Mutating a minibinder against a SnoaL-like protein

The target is a SnoaL-like domain-containing protein from Sphingomonadales, possibly a single domain of the full protein.

Target sequence: MQKLEDRITRLEAESQIRQLVARYCFYIDDRLIDRIPTLFTPDAALRSADGVMNASGVDTIMAQFHGRFDVLGPGHHFMHDVQIDFEGNDQARGRVSGHAELWRRGQMMVTAIRYDDIYRNTADGWKIADRTINFLYYVPVAEYPDILRTLDRNHAYDEPKPADFPEQLPSWTEYEKSRGRA

Starting minibinder, 67 residues: MPKELMQLAKEVVDQGLSPKAMFDAAHPAALKYLKDKGVKMDKETPKGLTRSMIREYRKEKAEAEAQ

Here is the predicted structure of the unmutated complex.
């Protein structure tokens, strides 16, 4: 029988991680420059699944944000779901789903994403140790009605790139092959 | 902002260059910083970093002079 104190500790850790995930969105969207570094472990990584974005260490992460913020206008991230799996007392894995809207280069962009996260409990609380951004799409809003018809629907960078999910997941490929559609 | 980029921004800004010359002097260092850290970017992010570090130093300089 698990002790009540252990159960409360786990629930408090989940609550802190949910707050961390939410604060990422508000700190980024509101450009709270002095607060953003407090979300991360000093050696944290912030990456994209396709490898285009790859920053290691808080100073590099902040340089990357400064560069991105200068070219982005107003926007907001909408966090929808958080899946948390603990790996002992001081580490957890997360899956976060979300959408965002933002202004970029004179047009409104819409995106749907997943974060694959590693969280670590530190003396200053739970922090992001690794965040990998996966894109379902990132497109001008005018393209939204048709975006799932093509794989090349990630326009976050210089040229269109394939979505990171779901077509490229092993489980998706295996299912489609079993139905004769691969 | 990384300390080495702020130091470079100080050197560039204190020369009194035109806006274009200031950007041209600072931008190669911003590119090198991101490249050396293994950061792969679109073409605009390094330019954004360059403008941000210049803007941040100018703000710090103005605040210090107002004291």

The site on the target combines a helical stretch from D59 to V71, a loop and strand from G51 to A55, and a largely charged patch made of R104, R105, Y157 and D158. The binder faces it with its N-terminus, its second and third helices, and the loop between them. All structures and binding changes here are computational predictions, not observations.

Each variant is compared with the template, the best design so far. From here on, target residues are labelled as such, and all others belong to the binder.

The first mutation is P28→K, at a proline in helix 2 with no lasting target contact. With this change, recognition of the target is predicted to improve greatly, and the variant becomes the template. K28 makes no lasting contact either, but the interface shifts. K40 now pairs backbone to backbone with target N54 and V39 meets target T60, while some packing is lost, including that of Y33 against target A63. Proline lacks a backbone NH, so replacing it may regularize the helix and reposition the following loop.

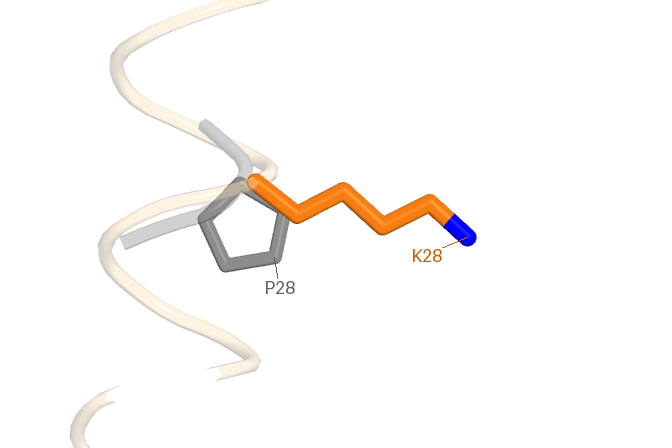
P28→K is shown with the old side chain gray and the new one orange; target residues, blue in the close-ups, are too distant to appear here. Throughout, dashed lines are the polar contacts of just the one model drawn; the discussion ignores those that don't recur across predictions.

Next comes D42→N. This loop aspartate forms salt bridges with target R68 and R104, rests against target Y157, and lies near the like-charged target D158. The variant's affinity is estimated to be far lower than the template's. The model cannot place it reliably on the target. Since asparagine is similar in size but neutral, the negative charge probably anchors the loop to the arginines.

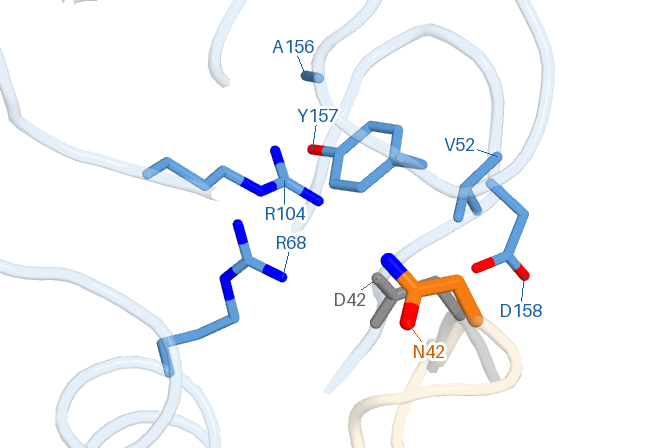
D42→N is laid onto the template's pose, near target R68, R104, Y157 and D158.

Y33→W alters a helix 2 tyrosine that only grazes target D59, T60 and A63. In the predictions, it appears to boost binding, and it is carried forward. The larger ring settles against target T60 and A63, which may explain the gain. K40 also picks up a hydrogen bond to the backbone of target G51, while P2 leaves target A63.

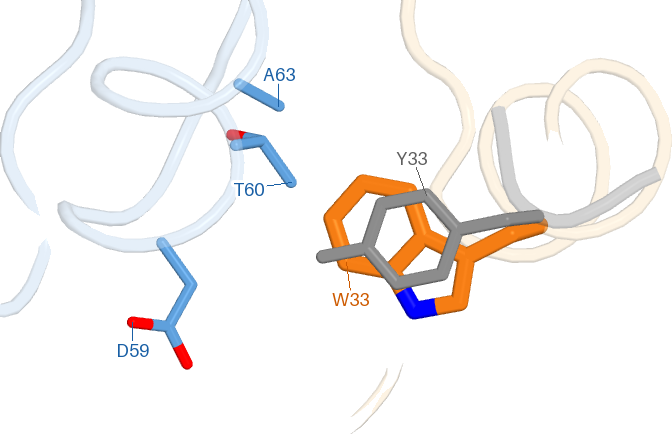
Y33→W is shown with target D59, T60 and A63.

K40→L replaces the loop lysine that bonds to target G51 and lies along target N54. Predicted affinity decreases sharply, so lysine stays. Leucine preserves the backbone pairing and packing with target N54 but loses the bond to target G51. A purely hydrophobic side chain may be ill suited to this polar strand edge.

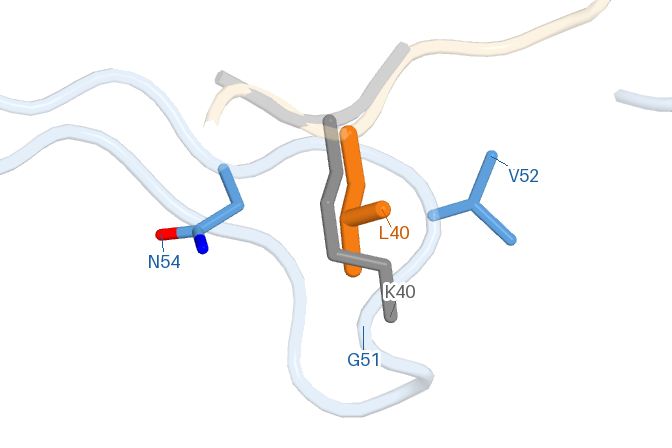
K40→L is shown with target G51, V52 and N54.

E44→S shortens a helix 3 glutamate that leans on target V71 and forms salt bridges with target R104 and R105. Recognition is expected to deteriorate, and the template stands. Serine hydrogen-bonds to target R105 and D158 but gives up the salt bridges and the contact with target V71, and nearby T45 loses its hydrogen bond to target R68. Serine may offer too little packing surface here.

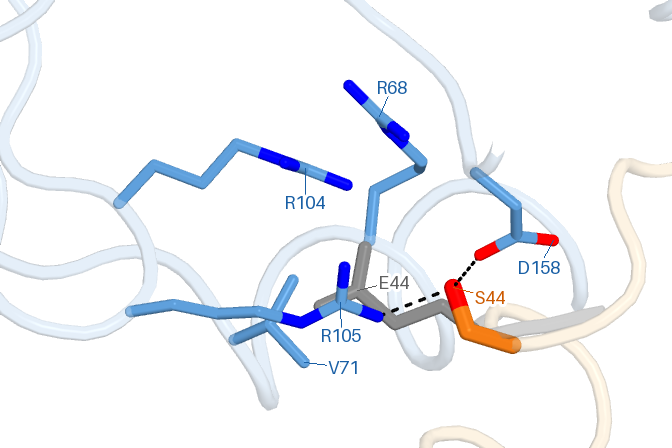
E44→S is shown with target V71, R104, R105 and D158.

P46→A removes a helix 3 proline that has no persistent contact with the target. Affinity is estimated to be higher, making this the new template. Alanine also stays off the target, but the E44 backbone gains a hydrogen bond to target D158 and P2 returns to target A63, while M41 loses a backbone bond to target V52. The benefit is probably indirect, through a better-formed helix.

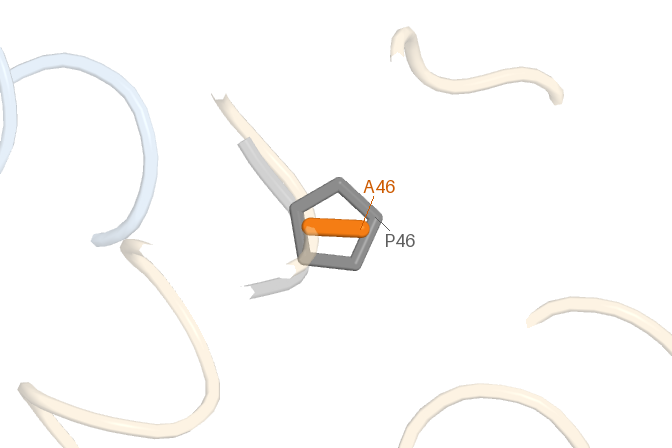
P46→A is shown with no target residue close enough to draw.

G38→H adds a side chain where a loop glycine skims target N54. The modelled effect appears neutral, and glycine is retained. Histidine also only skims that residue, and although M41 regains its backbone bond to target V52, no clear benefit follows.

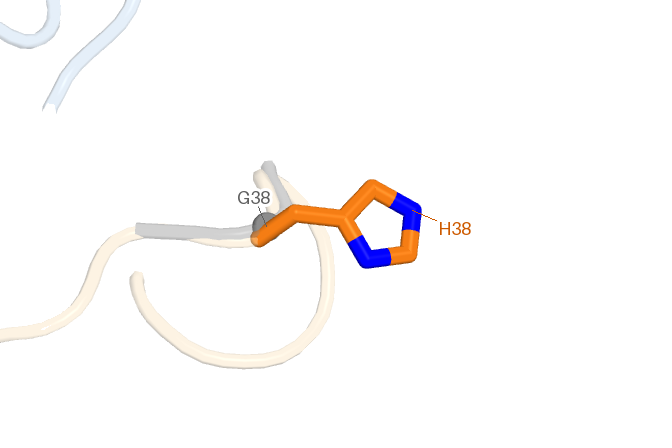
G38→H is shown with no target residue in drawing range.

E44→V revisits the glutamate that touches target V71, R104, R105 and D158. Predicted affinity stays about level, and the template is unchanged. Valine lies against target V71, R105 and D158, though K43 loses its hold on target D158 and T45 its hydrogen bond to target R68. Nonpolar packing seems able to stand in for the salt bridges.

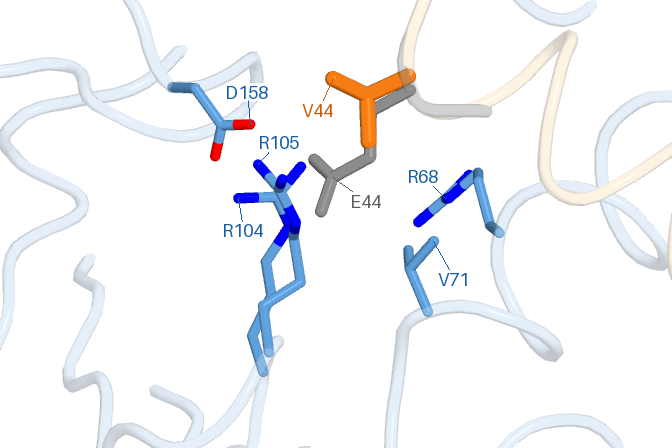
E44→V is shown with target V71, R104, R105 and D158.

K40→H changes a lysine that, in the current template, pairs with target N54 but no longer bonds to target G51. Recognition is predicted to continue much as before, so lysine remains. Histidine keeps the contacts with target N54 and hydrogen-bonds to the backbone of target G51. Set beside leucine, this suggests that polarity matters more than that particular bond, which the template does without.

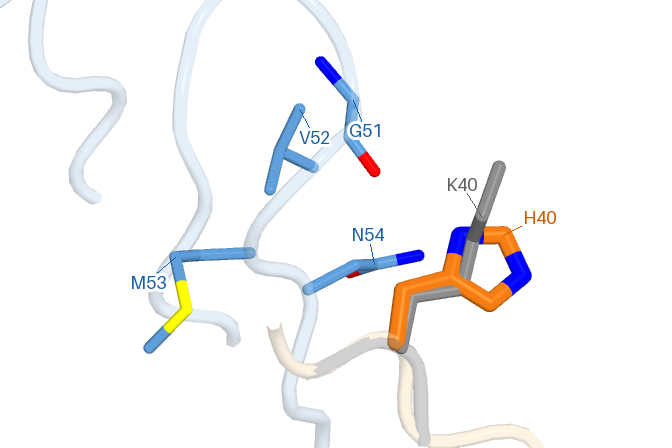
K40→H is shown with target G51, V52, M53 and N54.

A66→E puts a charge near the end of helix 3, where alanine does not engage the target. Estimated affinity is close to the template's, and the mutation is set aside. Glutamate finds no stable partner on the target either.

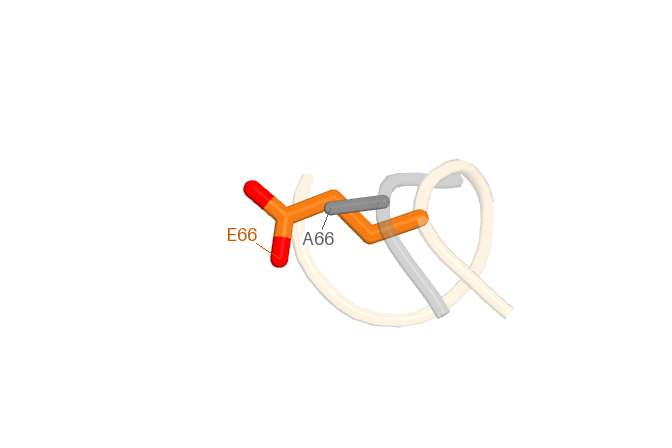
A66→E is shown with no target residue near enough to include.

K28→R swaps one basic residue for another at a position off the interface. It appears neutral in the calculations, and lysine is kept. Arginine likewise makes no lasting contact, consistent with the earlier gain coming from the removal of proline.

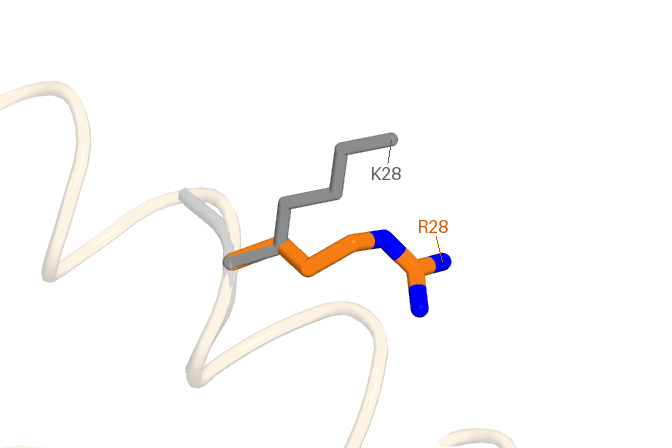
K28→R is shown with the target out of drawing range.

W33→Y restores tyrosine where tryptophan rests on target T60 and A63. Affinity is expected to stay roughly put, and the template keeps tryptophan. Tyrosine again only brushes the target helix. The contacts do not explain why reversing an earlier gain costs so little, though the template has since acquired A46.

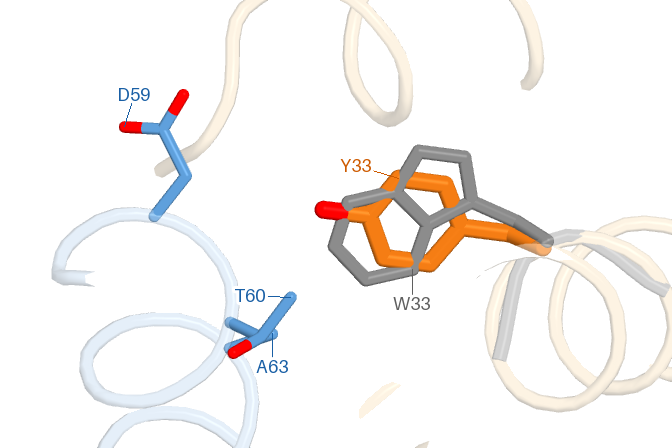
W33→Y is shown with target D59, T60 and A63.

L5→V trims a helix 1 leucine that just reaches target A63. Modelled recognition is essentially unaltered, so leucine stays. Valine has no regular target contact and P2 slips off target A63, suggesting that these contacts contribute little.

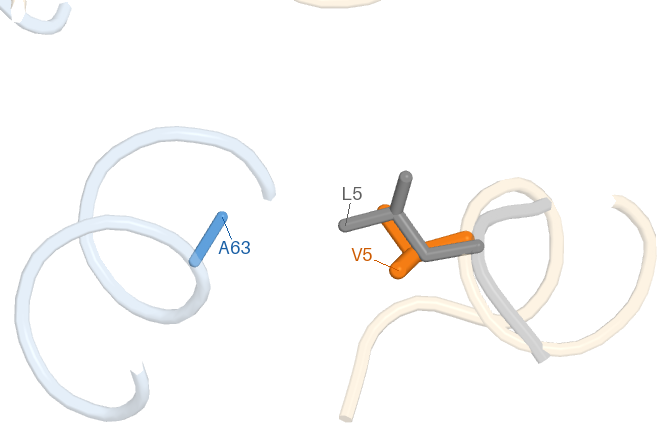
L5→V is shown with target A63.

E44→M puts a long, uncharged side chain in place of the glutamate between target V71, R104 and R105. Affinity is estimated to be similar, and glutamate remains. Methionine lies against all of these and target Y157, and keeps the backbone bond to target D158. Glutamate, valine and methionine all reach target V71 whereas serine does not, which points to packing as the main need.

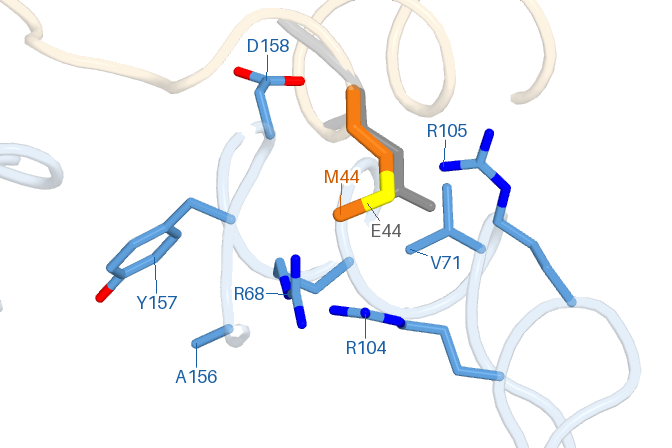
E44→M is shown with target V71, R104, R105, Y157 and D158.

G38→S returns to the glycine at the fringe of target N54. The computed effect appears neutral, and the template holds. Like histidine, serine hardly meets the target, while M41 recovers its backbone bond to target V52. This position seems to have room to spare.

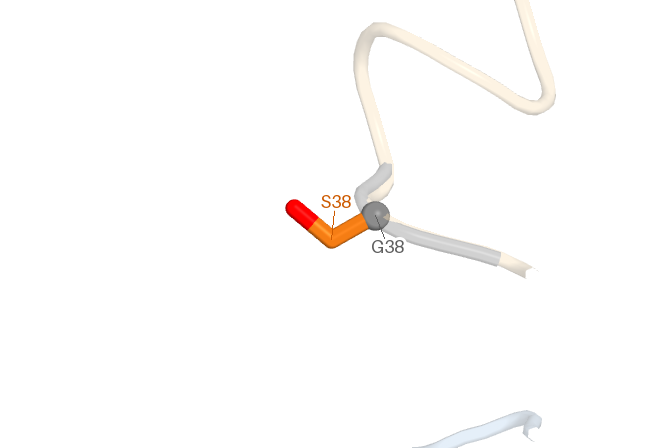
G38→S is shown with no target residue close enough to draw.

M41→H replaces the loop methionine that rests against target Q64. Predicted affinity decreases, so methionine is kept. Histidine pairs its backbone with target V52 but loses the contact with target Q64. A flexible, nonpolar chain probably fits that surface better than a rigid, polar ring.

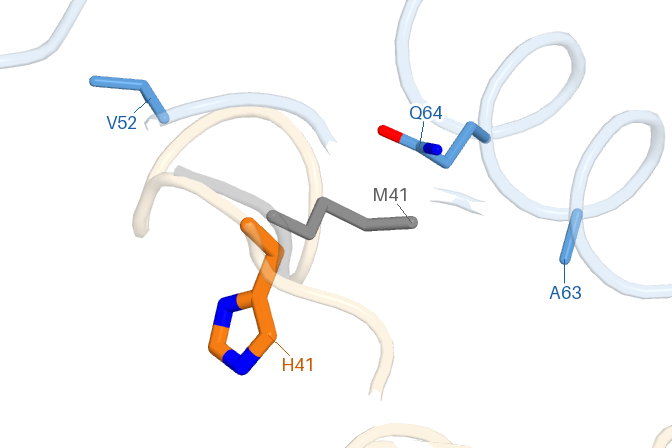
M41→H is shown with target V52, A63 and Q64.

G48→E alters a helix 3 glycine in glancing contact with target H66, G67, D70 and V71. Recognition is predicted to deteriorate severely, and the template stands. Glutamate presses against target G67, D70 and V71, bringing its charge near that of target D70, and R51 loses its salt bridge to that aspartate. Both crowding and repulsion are plausible causes.

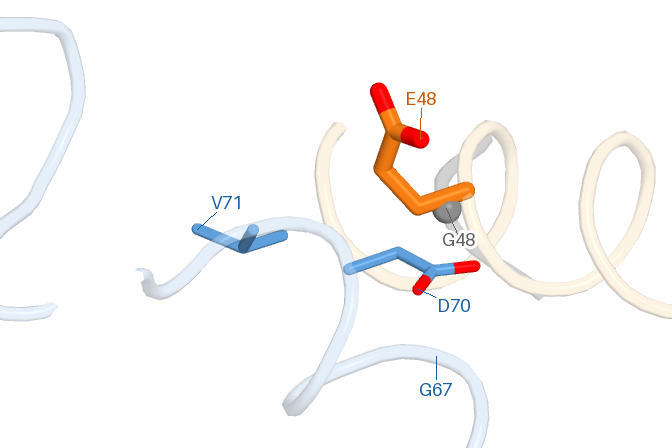
G48→E is shown with target G67, D70 and V71.

G48→T gives the same glycine, facing the same target helix, an uncharged side chain. Affinity is estimated to be far lower, so glycine stays. Threonine hydrogen-bonds to the backbone of target G67 and touches target D70 and V71. As with glutamate, R51 loses its salt bridge and K43 its packing against target D158. Because a neutral residue does this too, crowding is the likelier shared cause.

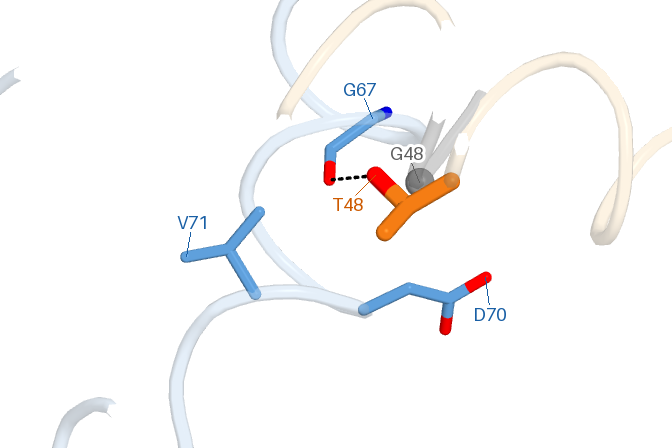
G48→T is shown with target G67, D70 and V71.

The best design overall is P28→K + Y33→W + P46→A. It is predicted to bind far better than the starting design, and its interface is modelled with confidence.

Final sequence: MPKELMQLAKEVVDQGLSPKAMFDAAHKAALKWLKDKGVKMDKETAKGLTRSMIREYRKEKAEAEAQ

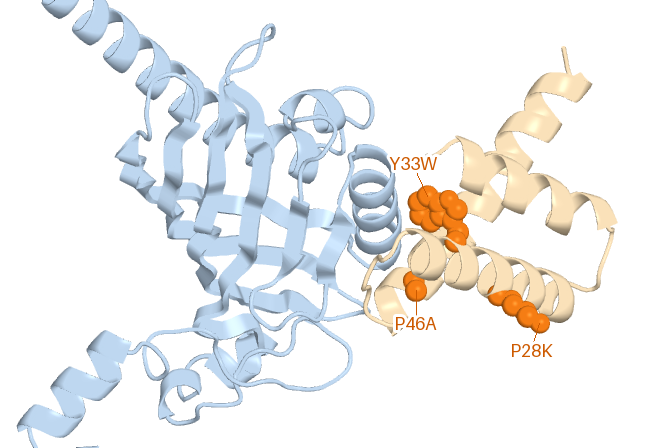
The final complex is shown with the target pale blue, the binder pale orange and the mutated side chains as orange spheres.

Against this target, the predictions favor an interface carried by the connecting loop and helix 3. Position 42 needs a negative charge facing target R68, and position 48 does best as glycine, apparently leaving room for R51 to join R55 at target D70. Position 40 favors a polar side chain such as lysine or histidine, with its backbone paired to target N54. Methionine suits position 41 against target Q64, and position 44 needs a side chain, charged or not, that reaches target V71. Tryptophan at 33 adds packing against target T60 and A63, though its advantage is less certain.

The predictions argue against neutralizing D42, adding bulk at 48, and placing leucine at 40, histidine at 41 or serine at 44. They also favor helices free of proline at 28 and 46, even though neither position makes lasting contact with the target.